Substitutions in a nanobody designed against a bacterial GNAT family protein

Target, a bacterial GNAT family protein: MLTLTPSTPQDLPHILAAEAADDTAPFILPWPREQHLAAMADPDCAHWAIRQADTGAWLGFVMLFGLNSPHRAIELRRIVCAQKGAGLGRAALQAVMAQAFGPLNAHRLWLDVKTNNARAYHLYRAVGFIEEGVLRDCLREGDGFASLRVMSLLERDPAAQPFRLSC

Starting nanobody, numbered sequentially along the chain: QVQLQESGGGLVQPGGSLRLSCIASGRTSDDDIYGWFRQVPGKERTFVSGISGDGDYAYYVNSVKGRFTISRDRAKNTVYLQMNSLKPEDTAVYYCAARGNLIGYDYWGQGTQVTVSS

Predicted structure:
């Protein structure tokens, strides 16, 4: 069982190592220490540690952007699990959805994912995200380019309904 | 639990300077995140600047970059906001805050008034 807690500066070694890990680095652009600290301080951002509920062990992190958007559209900017498999990614993503459609009152939770990241794409589809399109060659990557799939979940969608706060 | 107490507000002419102080007490650590917010009557509080508890990293909104400096004295558990080149648009109640839970800032001081006028 996992919990979400606010990231702190002491989490930075874990955060930077997880971004640099061989099974993560091909799919995300690692941030310098300063960008993570800025996100921890900015009230329009959430930077959360994923922790083992029983032990407090650090398992990964989450970043959300646009918490105060007038459009009620929140970006899942990054979700990184230090250990792949065993349902950790699914559980963490569902915890994020609960925060987004509950206390954060999102209408729309959205993300992008590299087209070559099949594991993440299948996970997002499995929890109910719907693909909206592909941003063609939107990222420079080495000697070439990468494309991103844009995916979203709306508060009215069946997968989001269990997490909504009712009036 | 963290308690926050601001001081240093006042009346100043355009182009002038003020230094705000925020004393933090209770449970504090170098892992805390502190911020300064400001509020104009009738509007929501807006973020101004933030600092890590060890004082090593500071963040500023664009409208105050180059004019405001946030810093921390760890020995005194005090966060400062040095405000230079003040403009009438900087007039507001300034609040010190600290993060605690998942969303936003949870601990707040009482506020201190800063007025910039001729």

All structures and binding effects described here are computed rather than measured.

Variant 1. The model suggests that arginine 99 to lysine with asparagine 101 to proline, both in CDR3, leaves affinity far lower than in the starting design. Originally, Arg99 hydrogen-bonds to the backbone of target Met40, while Asn101 only grazes target Pro6. The variant cannot be placed reliably, so neither substitution can be singled out, although proline may restrict the loop's shape. The starting design remains the running best.

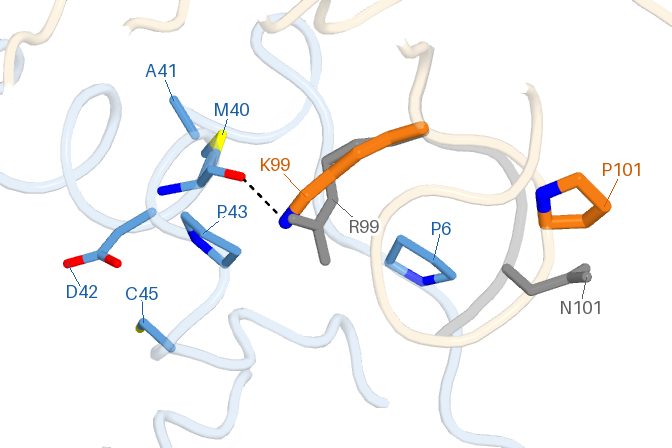
Arginine 99 to lysine and asparagine 101 to proline near target Pro6 and Met40, with old side chains gray, new ones orange and target residues blue. Dashes in these pictures mark polar contacts in a single prediction; the description keeps to bonds found in a majority of the models.

Variant 2. The predicted effect of arginine 99 to lysine, isoleucine 103 to glycine and glycine 104 to arginine, all in CDR3, is a large improvement in binding. Lys99 keeps the Met40 bond, adds bonds to the backbone of target Asp42 and Cys45, and rests against target Ala41. Its amine plausibly suits the carbonyls exposed where this target helix ends. Gly103 gives up isoleucine's contact with target Leu104, but Arg104 now lies against that leucine and target Leu67, and bonds to the backbone of target Pro103. The pose shifts: binder Leu102 gains target Pro103 and Leu104, while CDR1 loses target Pro9 and Gln10. All three substitutions are carried forward and share the credit. Lysine is evidently tolerated here, which casts suspicion on the proline in variant 1.

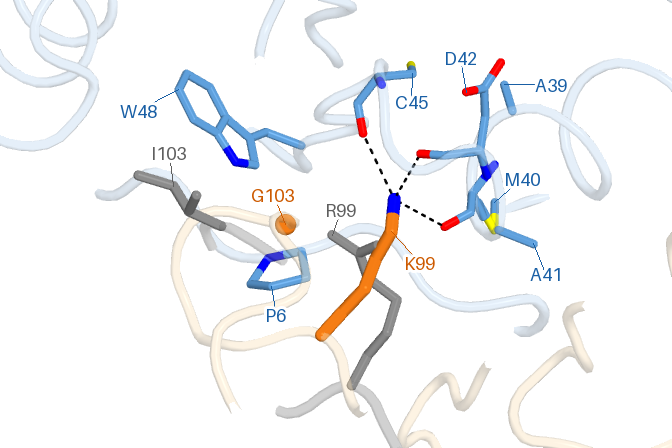
Arginine 99 to lysine and isoleucine 103 to glycine, with target Met40, Asp42, Cys45 and Trp48.

Variant 3. Predicted binding after lysine 99 to tryptophan and tyrosine 105 to phenylalanine, in CDR3, is greatly reduced. No dependable pose emerges. Tryptophan lacks the amine that bonds to the target backbone, and phenylalanine lacks the hydroxyl with which Tyr105 probably bonds to the backbone of target Ala41. Either loss could matter, and both substitutions are dropped.

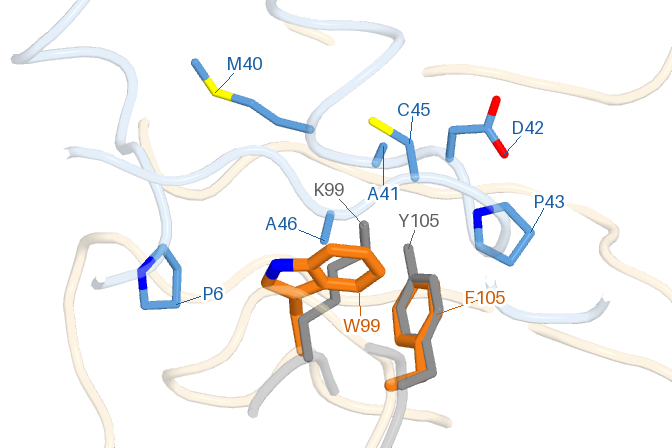
Lysine 99 to tryptophan and tyrosine 105 to phenylalanine, laid onto the earlier design's pose beside target Met40, Ala41 and Pro43.

Variant 4. In silico, the affinity of the arginine 104 to phenylalanine variant declines steeply relative to the running best. Its position on the target is uncertain. Although Arg104 lies against target Leu67 and Leu104, hydrophobicity alone seems insufficient: a rigid ring may be a poor replacement for a flexible chain with a polar tip. Arginine stays.

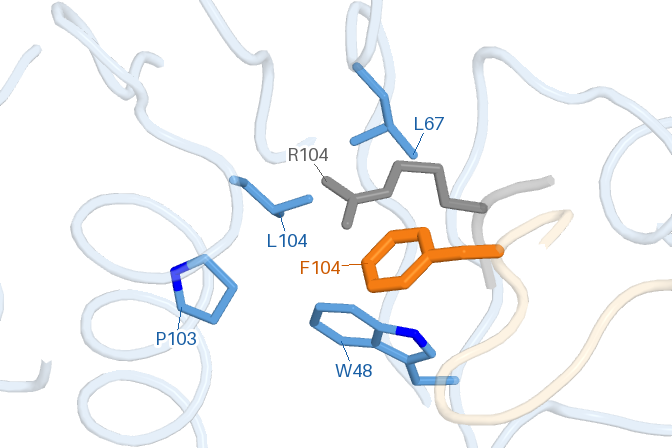
Arginine 104 to phenylalanine, with target Leu67, Pro103 and Leu104.

Variant 5. The computed affinity conferred by tyrosine 59 to asparagine in CDR2 and asparagine 101 to leucine in CDR3 trails that of the running best. Tyr59 sits against Ala38 on the target helix, whereas the shorter Asn59 only brushes target Ala38, Ala41 and Asp42. Leu101, like the asparagine before it, hardly meets target Pro6 and Trp48. Loss of the ring at 59 is the likelier cause, though it is not isolated. Neither substitution is kept.

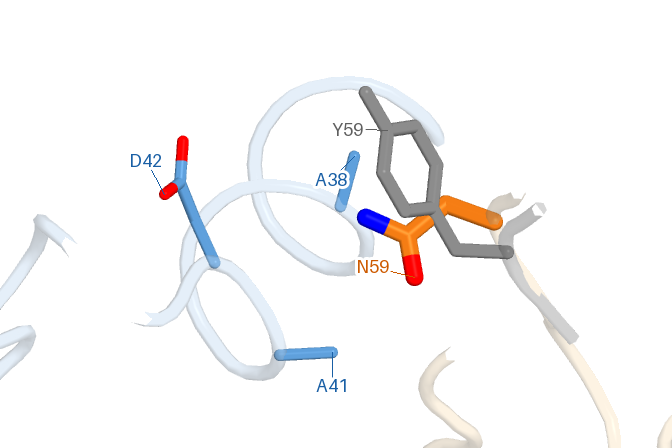
Tyrosine 59 to asparagine, with target Ala38, Ala41 and Asp42.

Variant 6. Per the model, isoleucine 33 to valine in CDR1 probably boosts affinity for the target. Ile33 presses against target Met40 and Ala41, which the smaller valine merely skims, and binder Arg104 loses its bond to target Pro103. These thinner contacts do not explain the gain, though a smaller residue may relieve crowding against the helix. Val33 is carried forward.

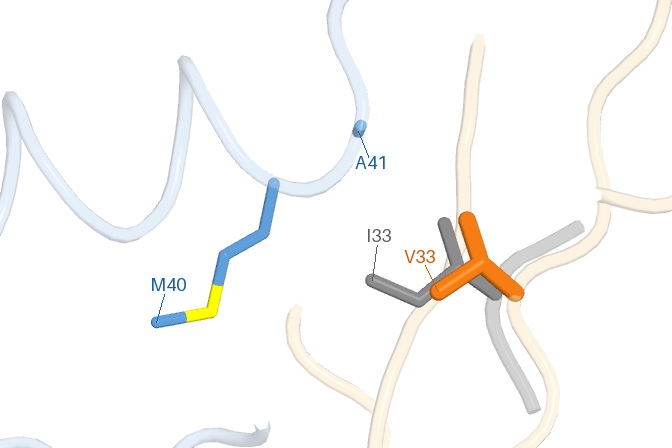
Isoleucine 33 to valine, with target Met40 and Ala41.

Variant 7. The model suggests that lysine 99 to glutamine leaves affinity much lower than before. Glutamine keeps the bond to target Met40 but loses those to Asp42 and Cys45, along with the Ala41 contact. Elsewhere, binder Leu102 trades target Leu104 for target Gln99, and Arg104 leaves target Leu67. A neutral, shorter amide apparently cannot engage this cluster of backbone groups as lysine does. Lysine is retained.

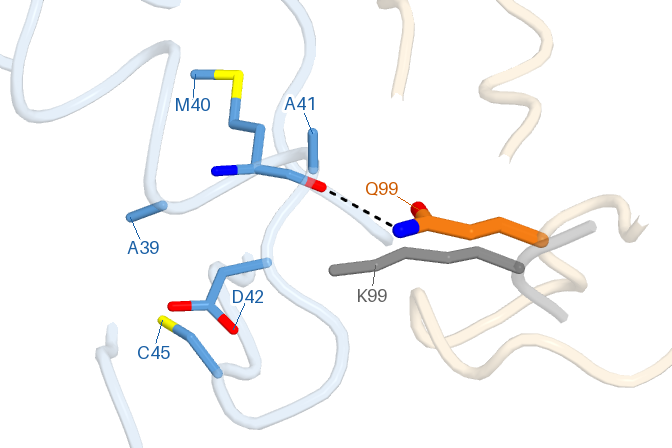
Lysine 99 to glutamine, with target Met40, Ala41, Asp42 and Cys45.

Variant 8. The modelled effect of tyrosine 57 to serine in CDR2, with glycine 103 to alanine and tyrosine 105 to phenylalanine in CDR3, is a reduction in binding. Ser57 still meets target Leu37, and Ala103 makes firmer contact than glycine with target Pro6 and Ala46. Phe105 keeps target Pro43 but loses both its hydrogen bond and its packing with target Ala41, which binder Lys99 also leaves. The missing hydroxyl is a plausible cause, but the three effects cannot be separated. The running best stands.

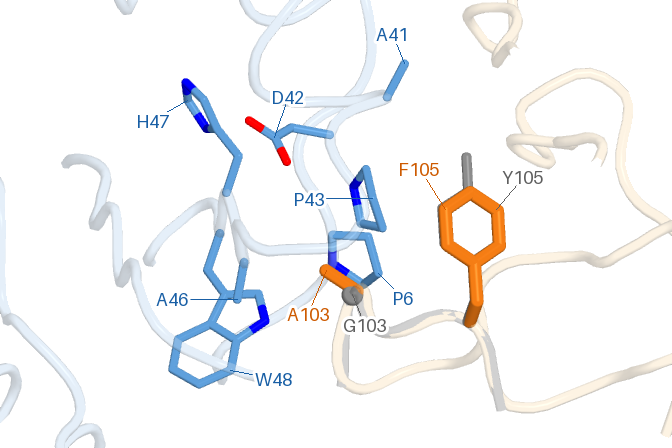
Glycine 103 to alanine and tyrosine 105 to phenylalanine, with target Pro6, Ala41, Pro43 and Ala46.

Variant 9. Predicted binding after glycine 53 to serine in CDR2 is essentially unchanged. Glycine grazes target Pro9, serine grazes both Thr8 and Pro9, and binder Tyr57 picks up target Glu34. This peripheral position seems to accept a small side chain without benefiting from it, and glycine stays.

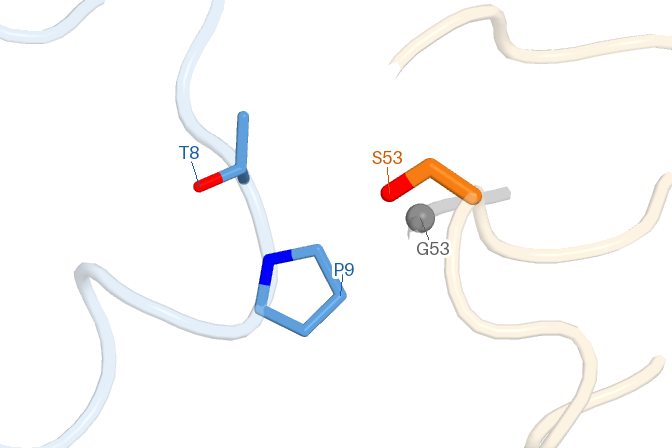
Glycine 53 to serine, with target Thr8 and Pro9.

Variant 10. In silico, the affinity of the CDR3 leucine 102 to phenylalanine variant falls far below that of the running best. Leu102 bonds through its backbone to target Trp48 and nestles against target Pro103 and Leu104. Phenylalanine contacts target Gln99 and Pro103 but loses Leu104 and the bond. The larger ring probably pulls the binder's main chain away from the strand carrying Trp48. Leucine is kept.

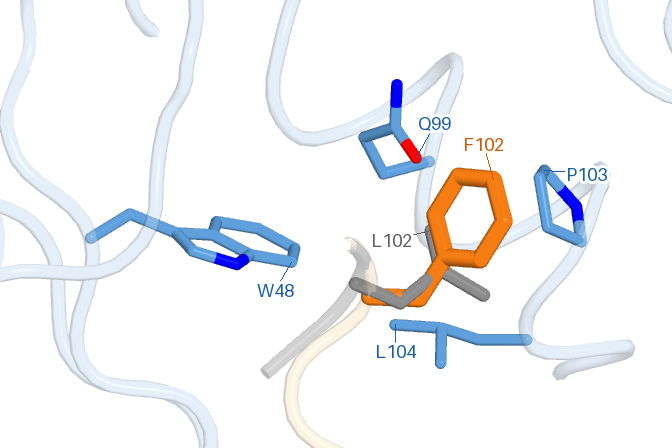
Leucine 102 to phenylalanine, with target Trp48, Gln99, Pro103 and Leu104.

Variant 11. The expected affinity conferred by aspartate 31 to asparagine in CDR1, with lysine 99 to glutamine and leucine 102 to serine, trails that of the running best by a wide margin. The model settles on no trustworthy pose. Glutamine at 99 is costly even alone, and serine removes the nonpolar bulk facing target Pro103 and Leu104. Little can be inferred about Asp31, which lies against target Thr8 in the running best. All three are discarded.

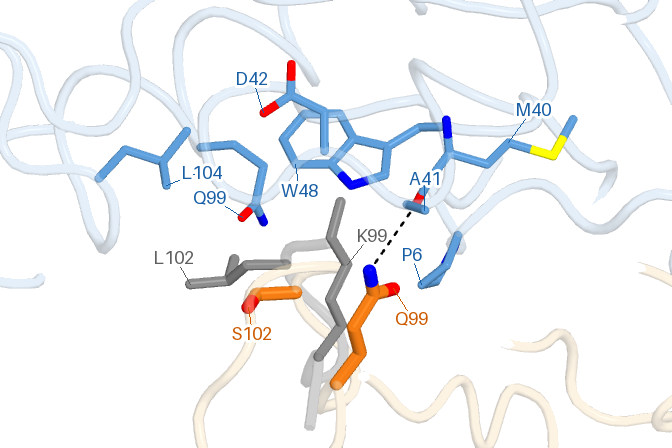
Lysine 99 to glutamine and leucine 102 to serine, with target Met40, Asp42, Trp48 and Leu104.

Variant 12. Per the model, glycine 100 to tyrosine in CDR3 probably lowers affinity sharply. Glycine passes close to target Pro6, while tyrosine finds no lasting partner. Its neighbours are disturbed: Lys99 leaves target Ala41, and Leu102 loses target Trp48 and Pro103, moving onto target Leu4, Thr5 and Pro6. Glycine may allow the loop shape that seats both residues, and it is retained.

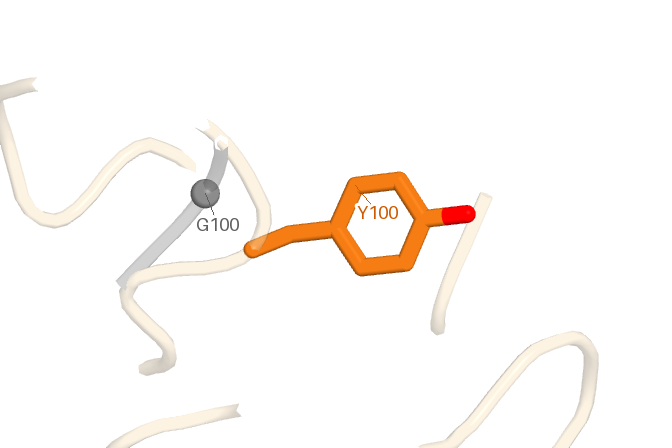
Glycine 100 to tyrosine, with no target residue close enough to be drawn.

Variant 13. The model suggests that glycine 50 to tyrosine with tyrosine 59 to alanine, both in CDR2, leaves affinity far lower than before. The complex cannot be modelled with confidence. Gly50 just reaches target Ala41, so a ring there may crowd the helix, while alanine removes the ring that covers target Ala38. Either could be responsible, and neither is kept.

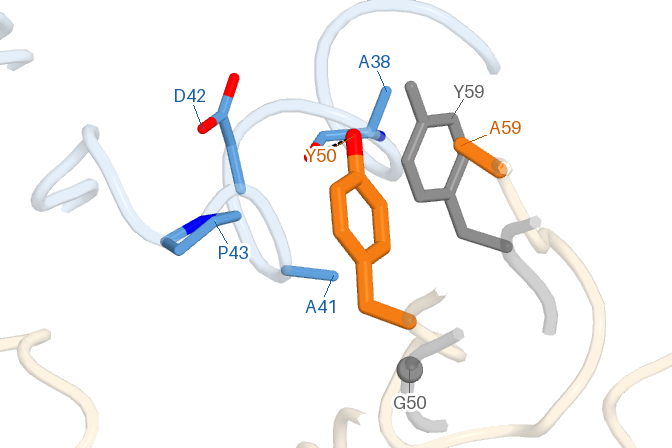
Glycine 50 to tyrosine and tyrosine 59 to alanine, with target Ala38 and Ala41.

Variant 14. The computed effect of lysine 99 to tryptophan and arginine 104 to tyrosine is a large reduction in binding. The nanobody adopts a different pose. Trp99 meets target Phe65, while Tyr104 contacts target Trp31, Gln35, Ala38, Ala39 and Phe65 and hydrogen-bonds to target Asp42. These aromatic contacts apparently fail to compensate for lysine's backbone bonds and arginine's hold on target Leu67 and Leu104. The running best is unchanged.

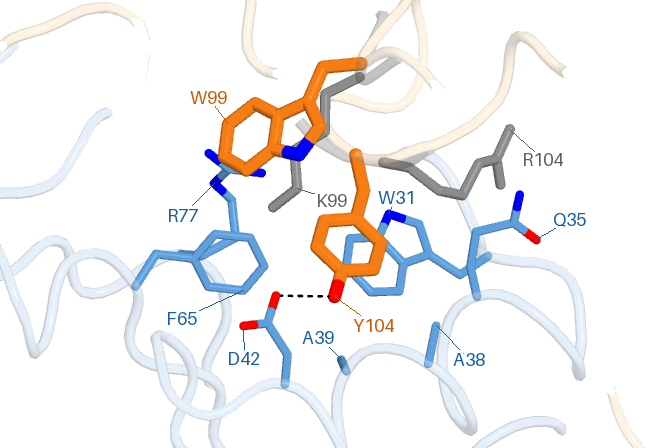
Arginine 104 to tyrosine and lysine 99 to tryptophan, with the old binder laid onto the new pose near target Trp31, Asp42 and Phe65.

Variant 15. Predicted binding after aspartate 32 to phenylalanine in CDR1 and tyrosine 59 to tryptophan in CDR2 is improved. Neither residue at 32 makes sustained contact with the target. Trp59 exchanges tyrosine's Ala38 contact for a broader nonpolar patch of target Pro9, Leu37 and Ala41, and bonds to the Leu37 backbone, presumably through its indole NH. Binder Asp31 gains target Pro6, and Ser52 gains target Pro9. Lys99 settles against target Met40 but loses its Asp42 bond. The contacts point to tryptophan, although an indirect contribution from Phe32 cannot be excluded. Both are carried forward.

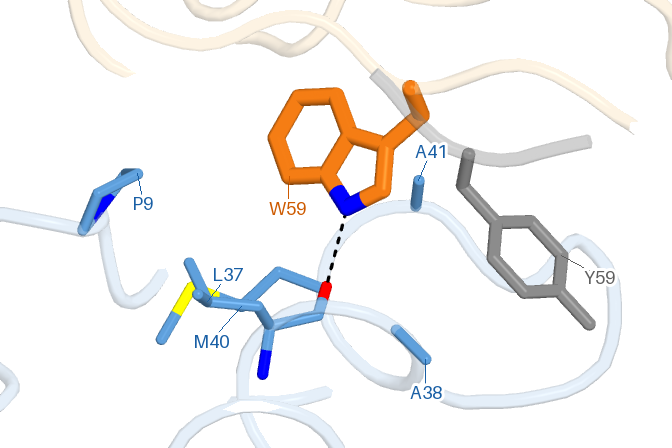
Tyrosine 59 to tryptophan, with target Pro9, Leu37, Ala38 and Ala41.

Variant 16. In silico, the variant combining aspartate 54 to glutamate, tyrosine 57 to phenylalanine and glycine 103 to proline declines greatly in affinity. In the running best, CDR2 Asp54 hydrogen-bonds to target Gln10, Tyr57 covers target Pro9 and Leu37, and Gly103 skirts the target strand from Cys45 to Trp48. No reliable pose remains. Proline may distort CDR3, but the CDR2 substitutions could also contribute. None is retained.

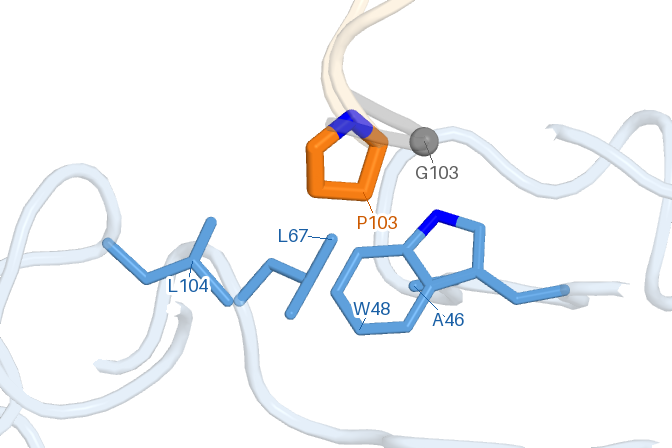
Glycine 103 to proline, with target Ala46, Trp48, Leu67 and Leu104.

Variant 17. The predicted affinity conferred by valine 33 to methionine falls well short of that of the running best. Methionine restores close contact with target Met40 and Ala41, but binder Lys99 stops packing against those same residues, and Asp31 leaves target Pro6. New contacts by binder Phe47, Tyr57 and Trp59 apparently do not compensate. The order of valine, then isoleucine, then methionine suggests that a longer side chain here crowds the helix. Valine stays.

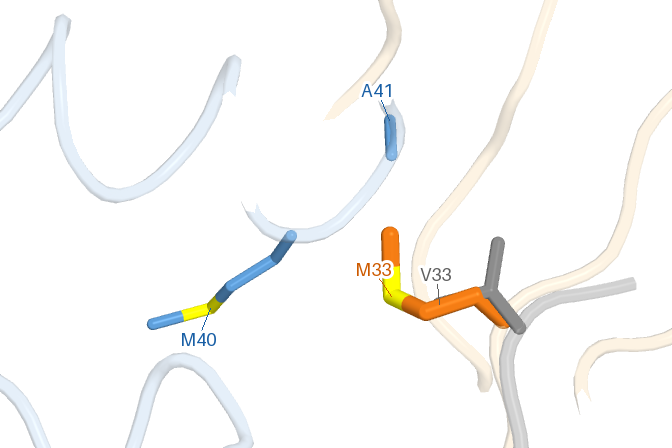
Valine 33 to methionine, with target Met40 and Ala41.

The overall best is variant 15, which carries Phe32, Val33, Trp59, Lys99, Gly103 and Arg104. It has a confidently modelled interface and is predicted to bind far better than the starting design.

Final nanobody: QVQLQESGGGLVQPGGSLRLSCIASGRTSDDFVYGWFRQVPGKERTFVSGISGDGDYAWYVNSVKGRFTISRDRAKNTVYLQMNSLKPEDTAVYYCAAKGNLGRYDYWGQGTQVTVSS

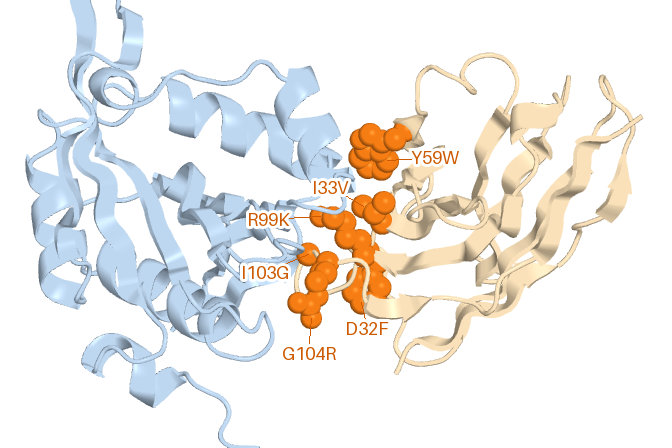
The final complex, with the target pale blue, the binder pale orange and side chains that differ from the start shown as orange spheres.

For this target, the predictions favor a binder that combines backbone hydrogen bonds with well-fitted nonpolar contacts. In CDR3, they favor lysine at 99 for the backbone of target Met40 and Cys45, and tyrosine at 105 for target Ala41 and Pro43. Leucine at 102 fits target Pro103 and Leu104 while the adjoining main chain bonds to target Trp48, and arginine at 104 lies along target Leu67 and Leu104. In CDR2, a large aromatic at 59, with tryptophan in the best design, suits the patch around target Pro9, Leu37 and Ala41, supported by binder Tyr57 and by the bond from Asp54 to target Gln10. Compact residues are favored at 33 and 100, and probably at 50 and 103. The predictions disfavor glutamine at 99, methionine at 33, and aromatic rings at 100, 102 or 104. Tryptophan at 99, proline at 101 or 103, and loss of the Tyr105 hydroxyl also appear unfavorable, although these occur only alongside other substitutions.